# A minibinder for a CENP-V/GFA domain, swap by swap

The target is a CENP-V/GFA domain-containing protein from leotiomyceta.

Target sequence: MALTGSCMCGAIAYKSDSDAAITALCHCIDCQKWTGGAFTSNAVVAEDDFSVTKGSPKQYDVTGASGKINHHFFCGDCGSSLYTRLDVMPGKIIIKAGGLDNGKANLDNKINVEFYCRDRVSYLQAAEGAKQEHLFG

Starting minibinder: GNLSPAQKRKLRRRVRKFLKKNPHVRAKLEQAGANNGMSPEEALEALFEYMEALAFDADLSDGAILHYVWVFMVMLWIMWEARKKAQ

Structure prediction before any mutation:
Amino acid sequence: MALTGSCMCGAIAYKSDSDAAITALCHCIDCQKWTGGAFTSNAVVAEDDFSVTKGSPKQYDVTGASGKINHHFFCGDCGSSLYTRLDVMPGKIIIKAGGLDNGKANLDNKINVEFYCRDRVSYLQAAEGAKQEHLFG
Amino acid sequence: GNLSPAQKRKLRRRVRKFLKKNPHVRAKLEQAGANNGMSPEEALEALFEYMEALAFDADLSDGAILHYVWVFMVMLWIMWEARKKAQ
């Protein structure tokens, strides 16, 4: 079991049997609003390797530009953002890294890519070595 | 998607026209495919299959096509990064 995580209150827990295929920061406005922070920190894993092991997250859906839905999963008790599933990216689960256990929120100090870089708040700098993308996904 | 054969042909024509008008996007798609061992034609065919599986209308705007192409390129990049990590 490569990754485990939970919400702030412990009511919801999940796991991934594989490590992240990639690590990403997303600076888009939806990510800012959803987290109340400057960006989301993400570990992308295969859906087949992912499962919720405790509790049942709530879901909030946003329709994207293509007409496909972005599903946001969170704890209904404490509000923690847990993961997303994007219908345009079938087979992938995008874990919000802040919920990961055992120091894994650090993403092993490696960010592969930053998305929506044109929305990055001006007091932050690009992560060293990360691919910089200004397109949305 | 649940496109008819005629709608699939229309979608492919629309996407080819989009890529012809946007050579910088086409070049990025071809590079993403090449990183995964695909010829330009193989990358384009894979893009068509991806879009045909997900689209529910063949009359996509340029913005919608760009979005699908971009997400497809991100998925190819994820596959490439996973292979590098396994080495």

All structures and binding outcomes here are computed predictions, not laboratory measurements.

## The contact face of helices 3 and 4

Q: Does W77M improve predicted recognition of the target over the starting design?

A: Yes, predicted recognition improves greatly. On binder helix 4, Trp77 lies against the target's Ile22, Asn112, Val113 and Lys131. Met77 keeps only the hydrophobic partners, Ile22 and Val113, while binder Tyr68 gains a contact with target Val88. A slim, flexible side chain may fit this patch more comfortably than a rigid indole. This variant becomes the reference, the design that new swaps are made on and compared with.

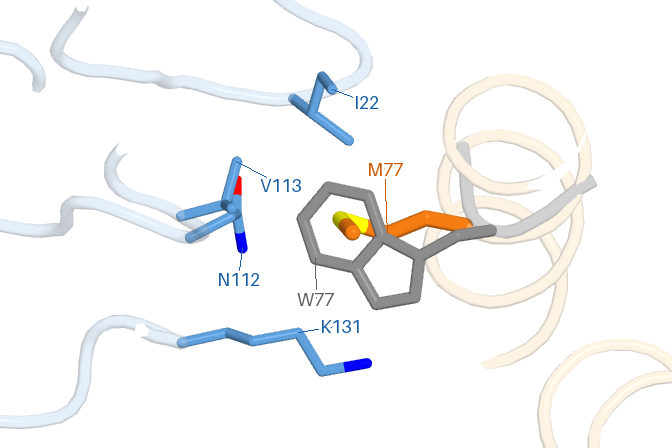
W77M beside target Ile22, Asn112, Val113 and Lys131, with the old side chain in gray, the new one in orange and target residues in blue. Each close-up shows one of several predicted models, with close polar atoms joined by dashes; only those that persist from model to model count as bonds in the text.

Q: Up, down or flat: predicted binding after L54M and W70Q?

A: Down. On binder helix 3, Met54 keeps the backbone hydrogen bond to target Lys68 and the contact with Pro90, but loses Val88. On helix 4, Gln70 gives up tryptophan's contact with target Phe115 and hydrogen-bonds to the backbone of Phe136 instead of Leu135. Both swaps shed a hydrophobic contact, so either could be responsible. Neither is kept.

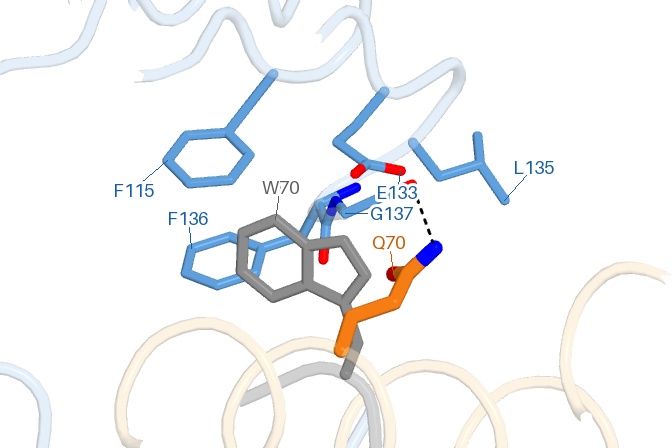
W70Q with target Phe115, Leu135, Phe136 and Gly137.

Q: Is modelled binding increased, decreased or unchanged by V71T?

A: Decreased. Binder Val71 sits against the target's Val88, Met89 and Phe136, and threonine touches the same residues. Since the shapes are so similar, the likely cost is chemical: a hydroxyl replaces a methyl group among nonpolar neighbours. Val71 stays.

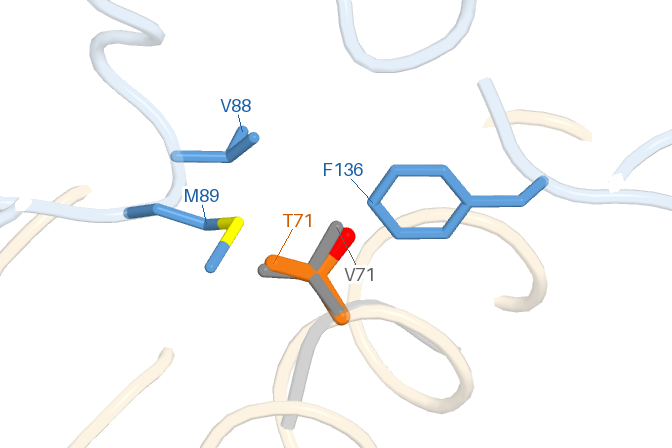
V71T with target Val88, Met89 and Phe136.

Q: Do H67Q and M77W together improve predicted recognition?

A: No, it is predicted to stay about the same. Binder His67 touches target Ala65, Ser66 and Val88. Gln67 loses Val88 but hydrogen-bonds to the backbone of Ala65 and Ser66 and to the Ser66 side chain. The restored Trp77 regains target Asn112, and binder Ile78 loses target Lys92. Given how much better methionine fares at 77 in the first variant, the new hydrogen bonds may be offsetting a tryptophan penalty. The reference stands.

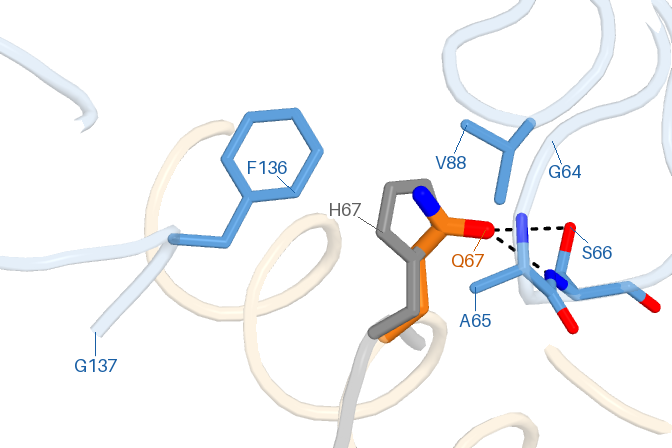
H67Q with target Gly64, Ala65, Ser66 and Val88.

Q: Up, down or flat: expected binding after K85M?

A: Down. Near the end of binder helix 4, Lys85 donates a hydrogen bond to the backbone of target Ala20. Methionine rests against target Asp19, Ala20 and Ala21 but cannot make that bond, and binder Tyr68 loses target Val88. The polar link seems worth more than the added surface contact, and Lys85 stays.

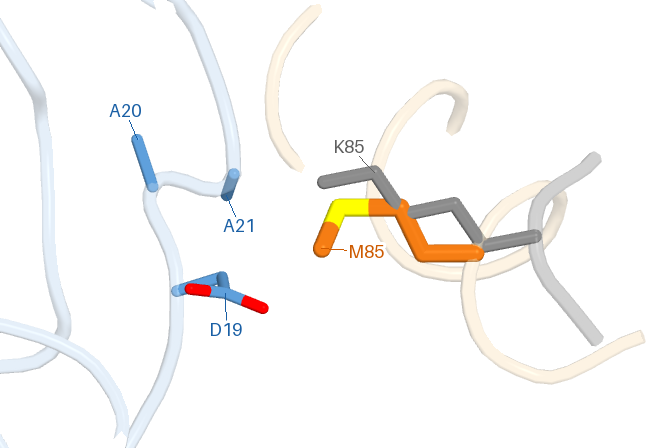
K85M with target Asp19, Ala20 and Ala21.

Q: Do W70Q and V74F leave predicted binding increased, decreased or unchanged?

A: Increased. Binder Val74 reaches target Met89 and Phe115, and the larger Phe74 adds Ile22 and Phe136. One helical turn away, Gln70 touches target Phe136 and Gly137, giving up Phe115 and the hydrogen bond to the Leu135 backbone. Binder Ile78 loses target Lys92.

The phenyl ring plausibly fills this hydrophobic patch better, perhaps using room that tryptophan vacates, but V74F is not tested alone, so the gain belongs to the pair. Both swaps enter the reference.

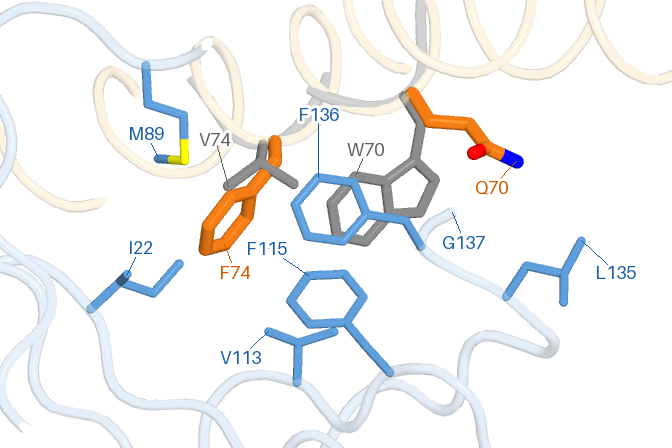
V74F and W70Q with target Ile22, Met89, Phe115, Phe136 and Gly137.

## Helix 2 and the target's C-terminal stretch

Q: Does K28H improve modelled recognition of the target?

A: No, modelled recognition worsens sharply. Lys28, on binder helix 2, forms a salt bridge with target Glu133. Histidine, shorter and mostly uncharged, loses it and leans on target Leu135. Helix 4 contacts change too: binder Gln70 loses target Gly137, and binder Val71 and Phe74 lose target Phe136, while binder Met73 and Met77 pick up target Leu135 and Lys131, respectively. The salt bridge may help hold the target's tail against the binder. Lys28 stays.

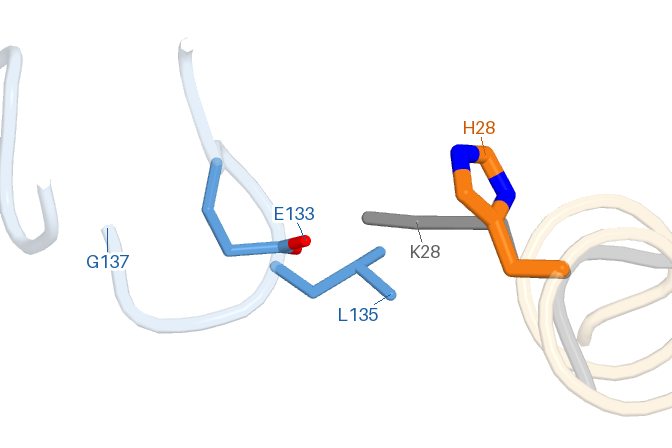
K28H with target Glu133, Leu135 and Gly137.

## Helix 4 along the target's loops

Q: Up, down or flat: computed binding after A64M and M75D?

A: Roughly flat. Binder Met64 touches target Ser66, just as alanine does. Binder Met75 lies against target Met89 and Lys92, whereas Asp75 only grazes Met89, and binder Ile78 takes up the Lys92 contact. Position 75 seems fairly tolerant, although the swaps could be cancelling each other. Neither is carried forward.

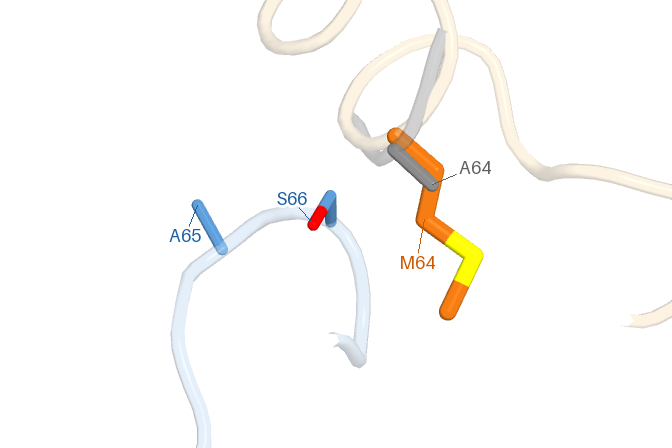
A64M with target Ala65 and Ser66.

Q: Is predicted binding increased, decreased or unchanged by A64Y with F74Y?

A: Greatly decreased. In the reference, binder Ala64 touches target Ser66, and binder Phe74 nestles among target Ile22, Met89, Phe115 and Phe136. The variant cannot be placed reliably on the target, so its contacts offer no explanation. A hydroxyl in the hydrophobic patch could be costly, as could a bulky ring at 64. Both swaps are dropped.

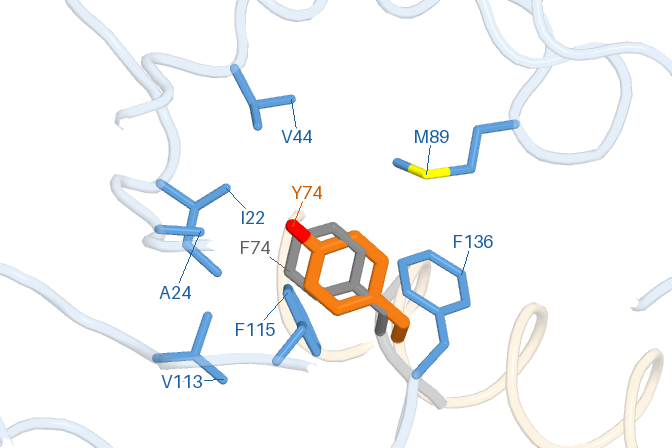
F74Y with target Ile22, Val44, Met89, Phe115 and Phe136.

Q: Do Y68R and K85R confer better predicted recognition?

A: No, predicted recognition is far worse. Binder Tyr68 normally contacts the target's Ser66, Lys68 and Val88, and binder Lys85 bonds to the backbone of target Ala20. Again, the variant's position on the target is too uncertain to interpret. Arg68 might be repelled by the target's Lys68, or Arg85 might fit its site poorly. The reference is unchanged.

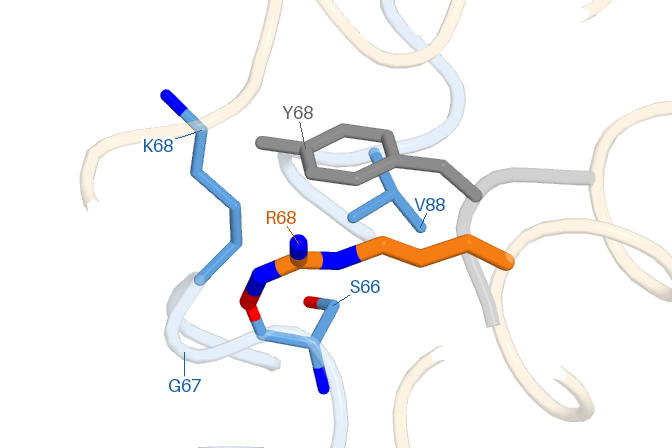
Binder swap Y68R with target Ser66, Gly67, Lys68 and Val88.

## Around the target's Lys68

Q: Up, down or flat: modelled binding after F56Y?

A: Essentially flat. Phe56, in a binder loop, only brushes target Lys68. Tyrosine makes fuller contact, but a neutral ring against this lysine appears to add little. The swap is not kept.

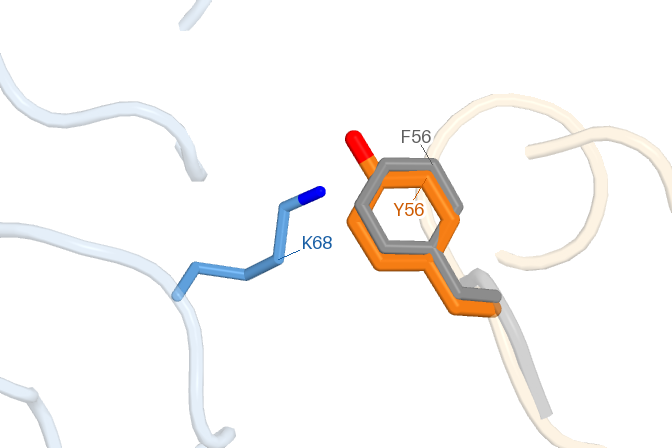
F56Y with target Lys68.

Q: Do K28H and Y68F leave expected binding increased, decreased or unchanged?

A: Decreased. Binder Phe68 keeps tyrosine's contacts with target Ser66, Lys68 and Val88. His28 again trades the salt bridge with target Glu133 for a contact with Leu135. Binder His67 and Val71 lose target Phe136, binder Gln70 loses target Gly137, and binder Met77 gains target Lys131. The pattern resembles K28H alone, making that swap the likely cause. The drop is milder here, so Y68F may soften it, but neither swap is kept.

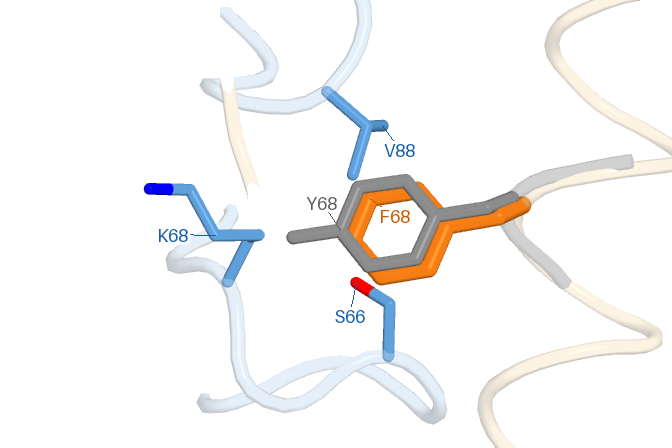
Binder swap Y68F with target Ser66, Lys68 and Val88.

## The N-terminal ends of helices 1 and 4

Q: Does P5K improve predicted recognition?

A: No, predicted recognition is essentially unaffected. Position 5 lies on binder helix 1, where neither proline nor lysine makes lasting contact with the target, which probably explains the indifference. Pro5 stays.

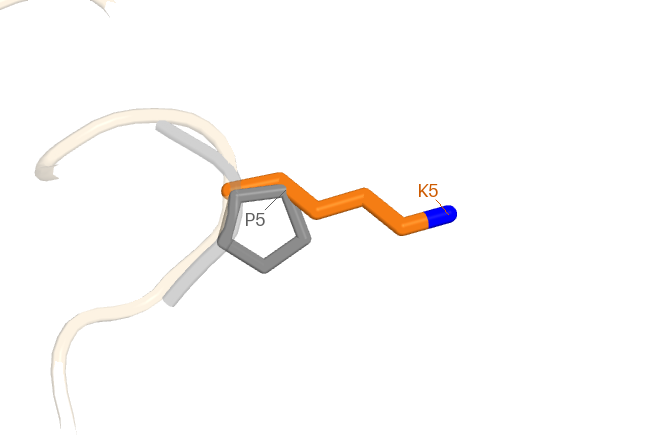
P5K, with no target residue near enough to be drawn.

Q: Up, down or flat: computed binding after H67E?

A: Up. Binder His67 rests against target Ala65, Ser66 and Phe136. Glu67 lies along target Gly64, Ala65 and Ser66 and hydrogen-bonds to the backbone of Ala65 and Ser66. A carboxylate is a good acceptor for a loop's exposed NH groups, and the similar bonds made by Gln67 support that reading. Elsewhere, binder Phe74 gains target Val44, while binder Gln70 and Met75 lose target Gly137 and Lys92, respectively. H67E joins the reference.

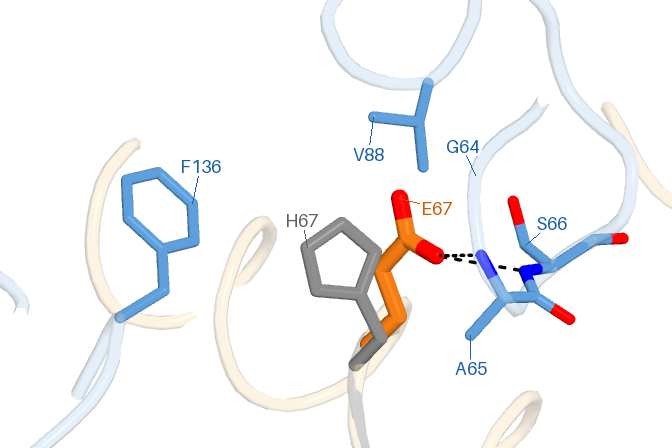
H67E with target Gly64, Ala65, Ser66 and Phe136.

Q: Is modelled binding increased, decreased or unchanged by G63A?

A: About unchanged. Early in binder helix 4, glycine and alanine both just skim target Ala65. Alanine generally favors helices, but no benefit shows here, and Gly63 stays.

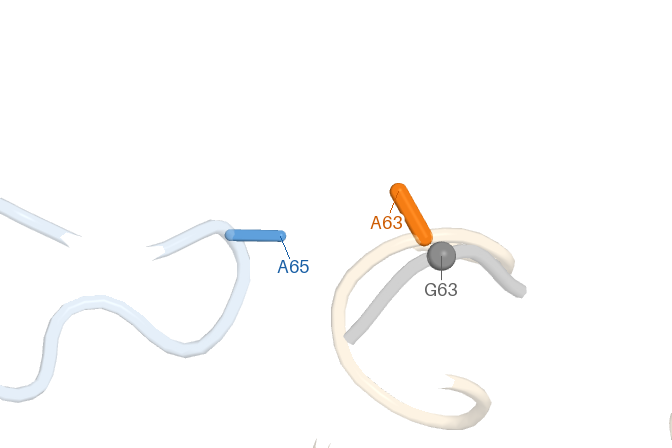
G63A with target Ala65.

## The binder loop and the far end of helix 4

Q: Do F56D and W80E improve predicted recognition?

A: Yes, predicted recognition improves. Binder Asp56 turns a glancing contact with target Lys68 into a salt bridge. Binder position 80 has no consistent target partner as either tryptophan or glutamate, and binder Glu67 loses its packing against target Ser66. Charge pairing is a plausible explanation, and it fits the flat result for neutral Tyr56, but an indirect effect of W80E cannot be excluded. Both swaps are kept.

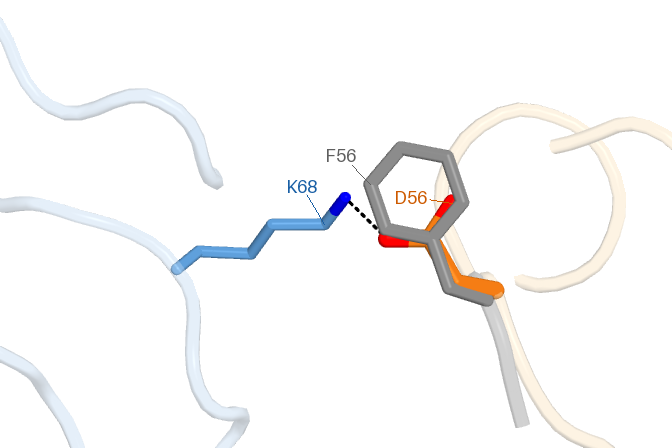
F56D with target Lys68.

## The whole interface

The best design of the series carries F56D, H67E, W70Q, V74F, M77 from the W77M swap, and W80E. It is predicted to bind far better than the start, and its interface is modelled with confidence.

Final sequence: GNLSPAQKRKLRRRVRKFLKKNPHVRAKLEQAGANNGMSPEEALEALFEYMEALADDADLSDGAILEYVQVFMFMLMIMEEARKKAQ

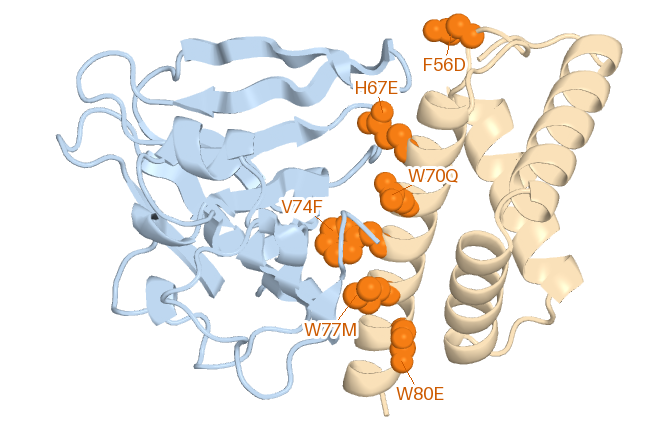
The final complex, with the target in pale blue, the binder in pale orange and side chains that differ from the start as orange spheres.

## What this target wants from a binder

The predictions favor a hydrophobic face on binder helix 4. Val71 meets the target's Val88, Met89 and Phe136. Phe74, which arrives together with Gln70, spans the target's Ile22, Val44, Met89, Phe115 and Phe136. At binder position 77, beside target Ile22 and Val113, flexible methionine is preferred to tryptophan.

Around that face, they favor well-matched polar groups: a positive Lys28 for target Glu133, a hydrogen-bond acceptor such as Glu67 for the target's Ala65–Ser66 loop, and Lys85 as a donor to the backbone of target Ala20. A negative Asp56 facing target Lys68 is favored in company with Glu80. Binder Tyr50 also hydrogen-bonds to the backbone of target Val88, and binder Leu54 makes a backbone hydrogen bond to target Lys68, though no variant isolates the value of either bond.

The predictions argue against a polar threonine at binder position 71 and against giving up the lysine interactions at 28 or 85. They also disfavor the pairs L54M with W70Q, A64Y with F74Y, and Y68R with K85R, without singling out either member. Touching more of the target is no guarantee of stronger predicted binding: the chemistry of each side chain has to suit the patch it faces.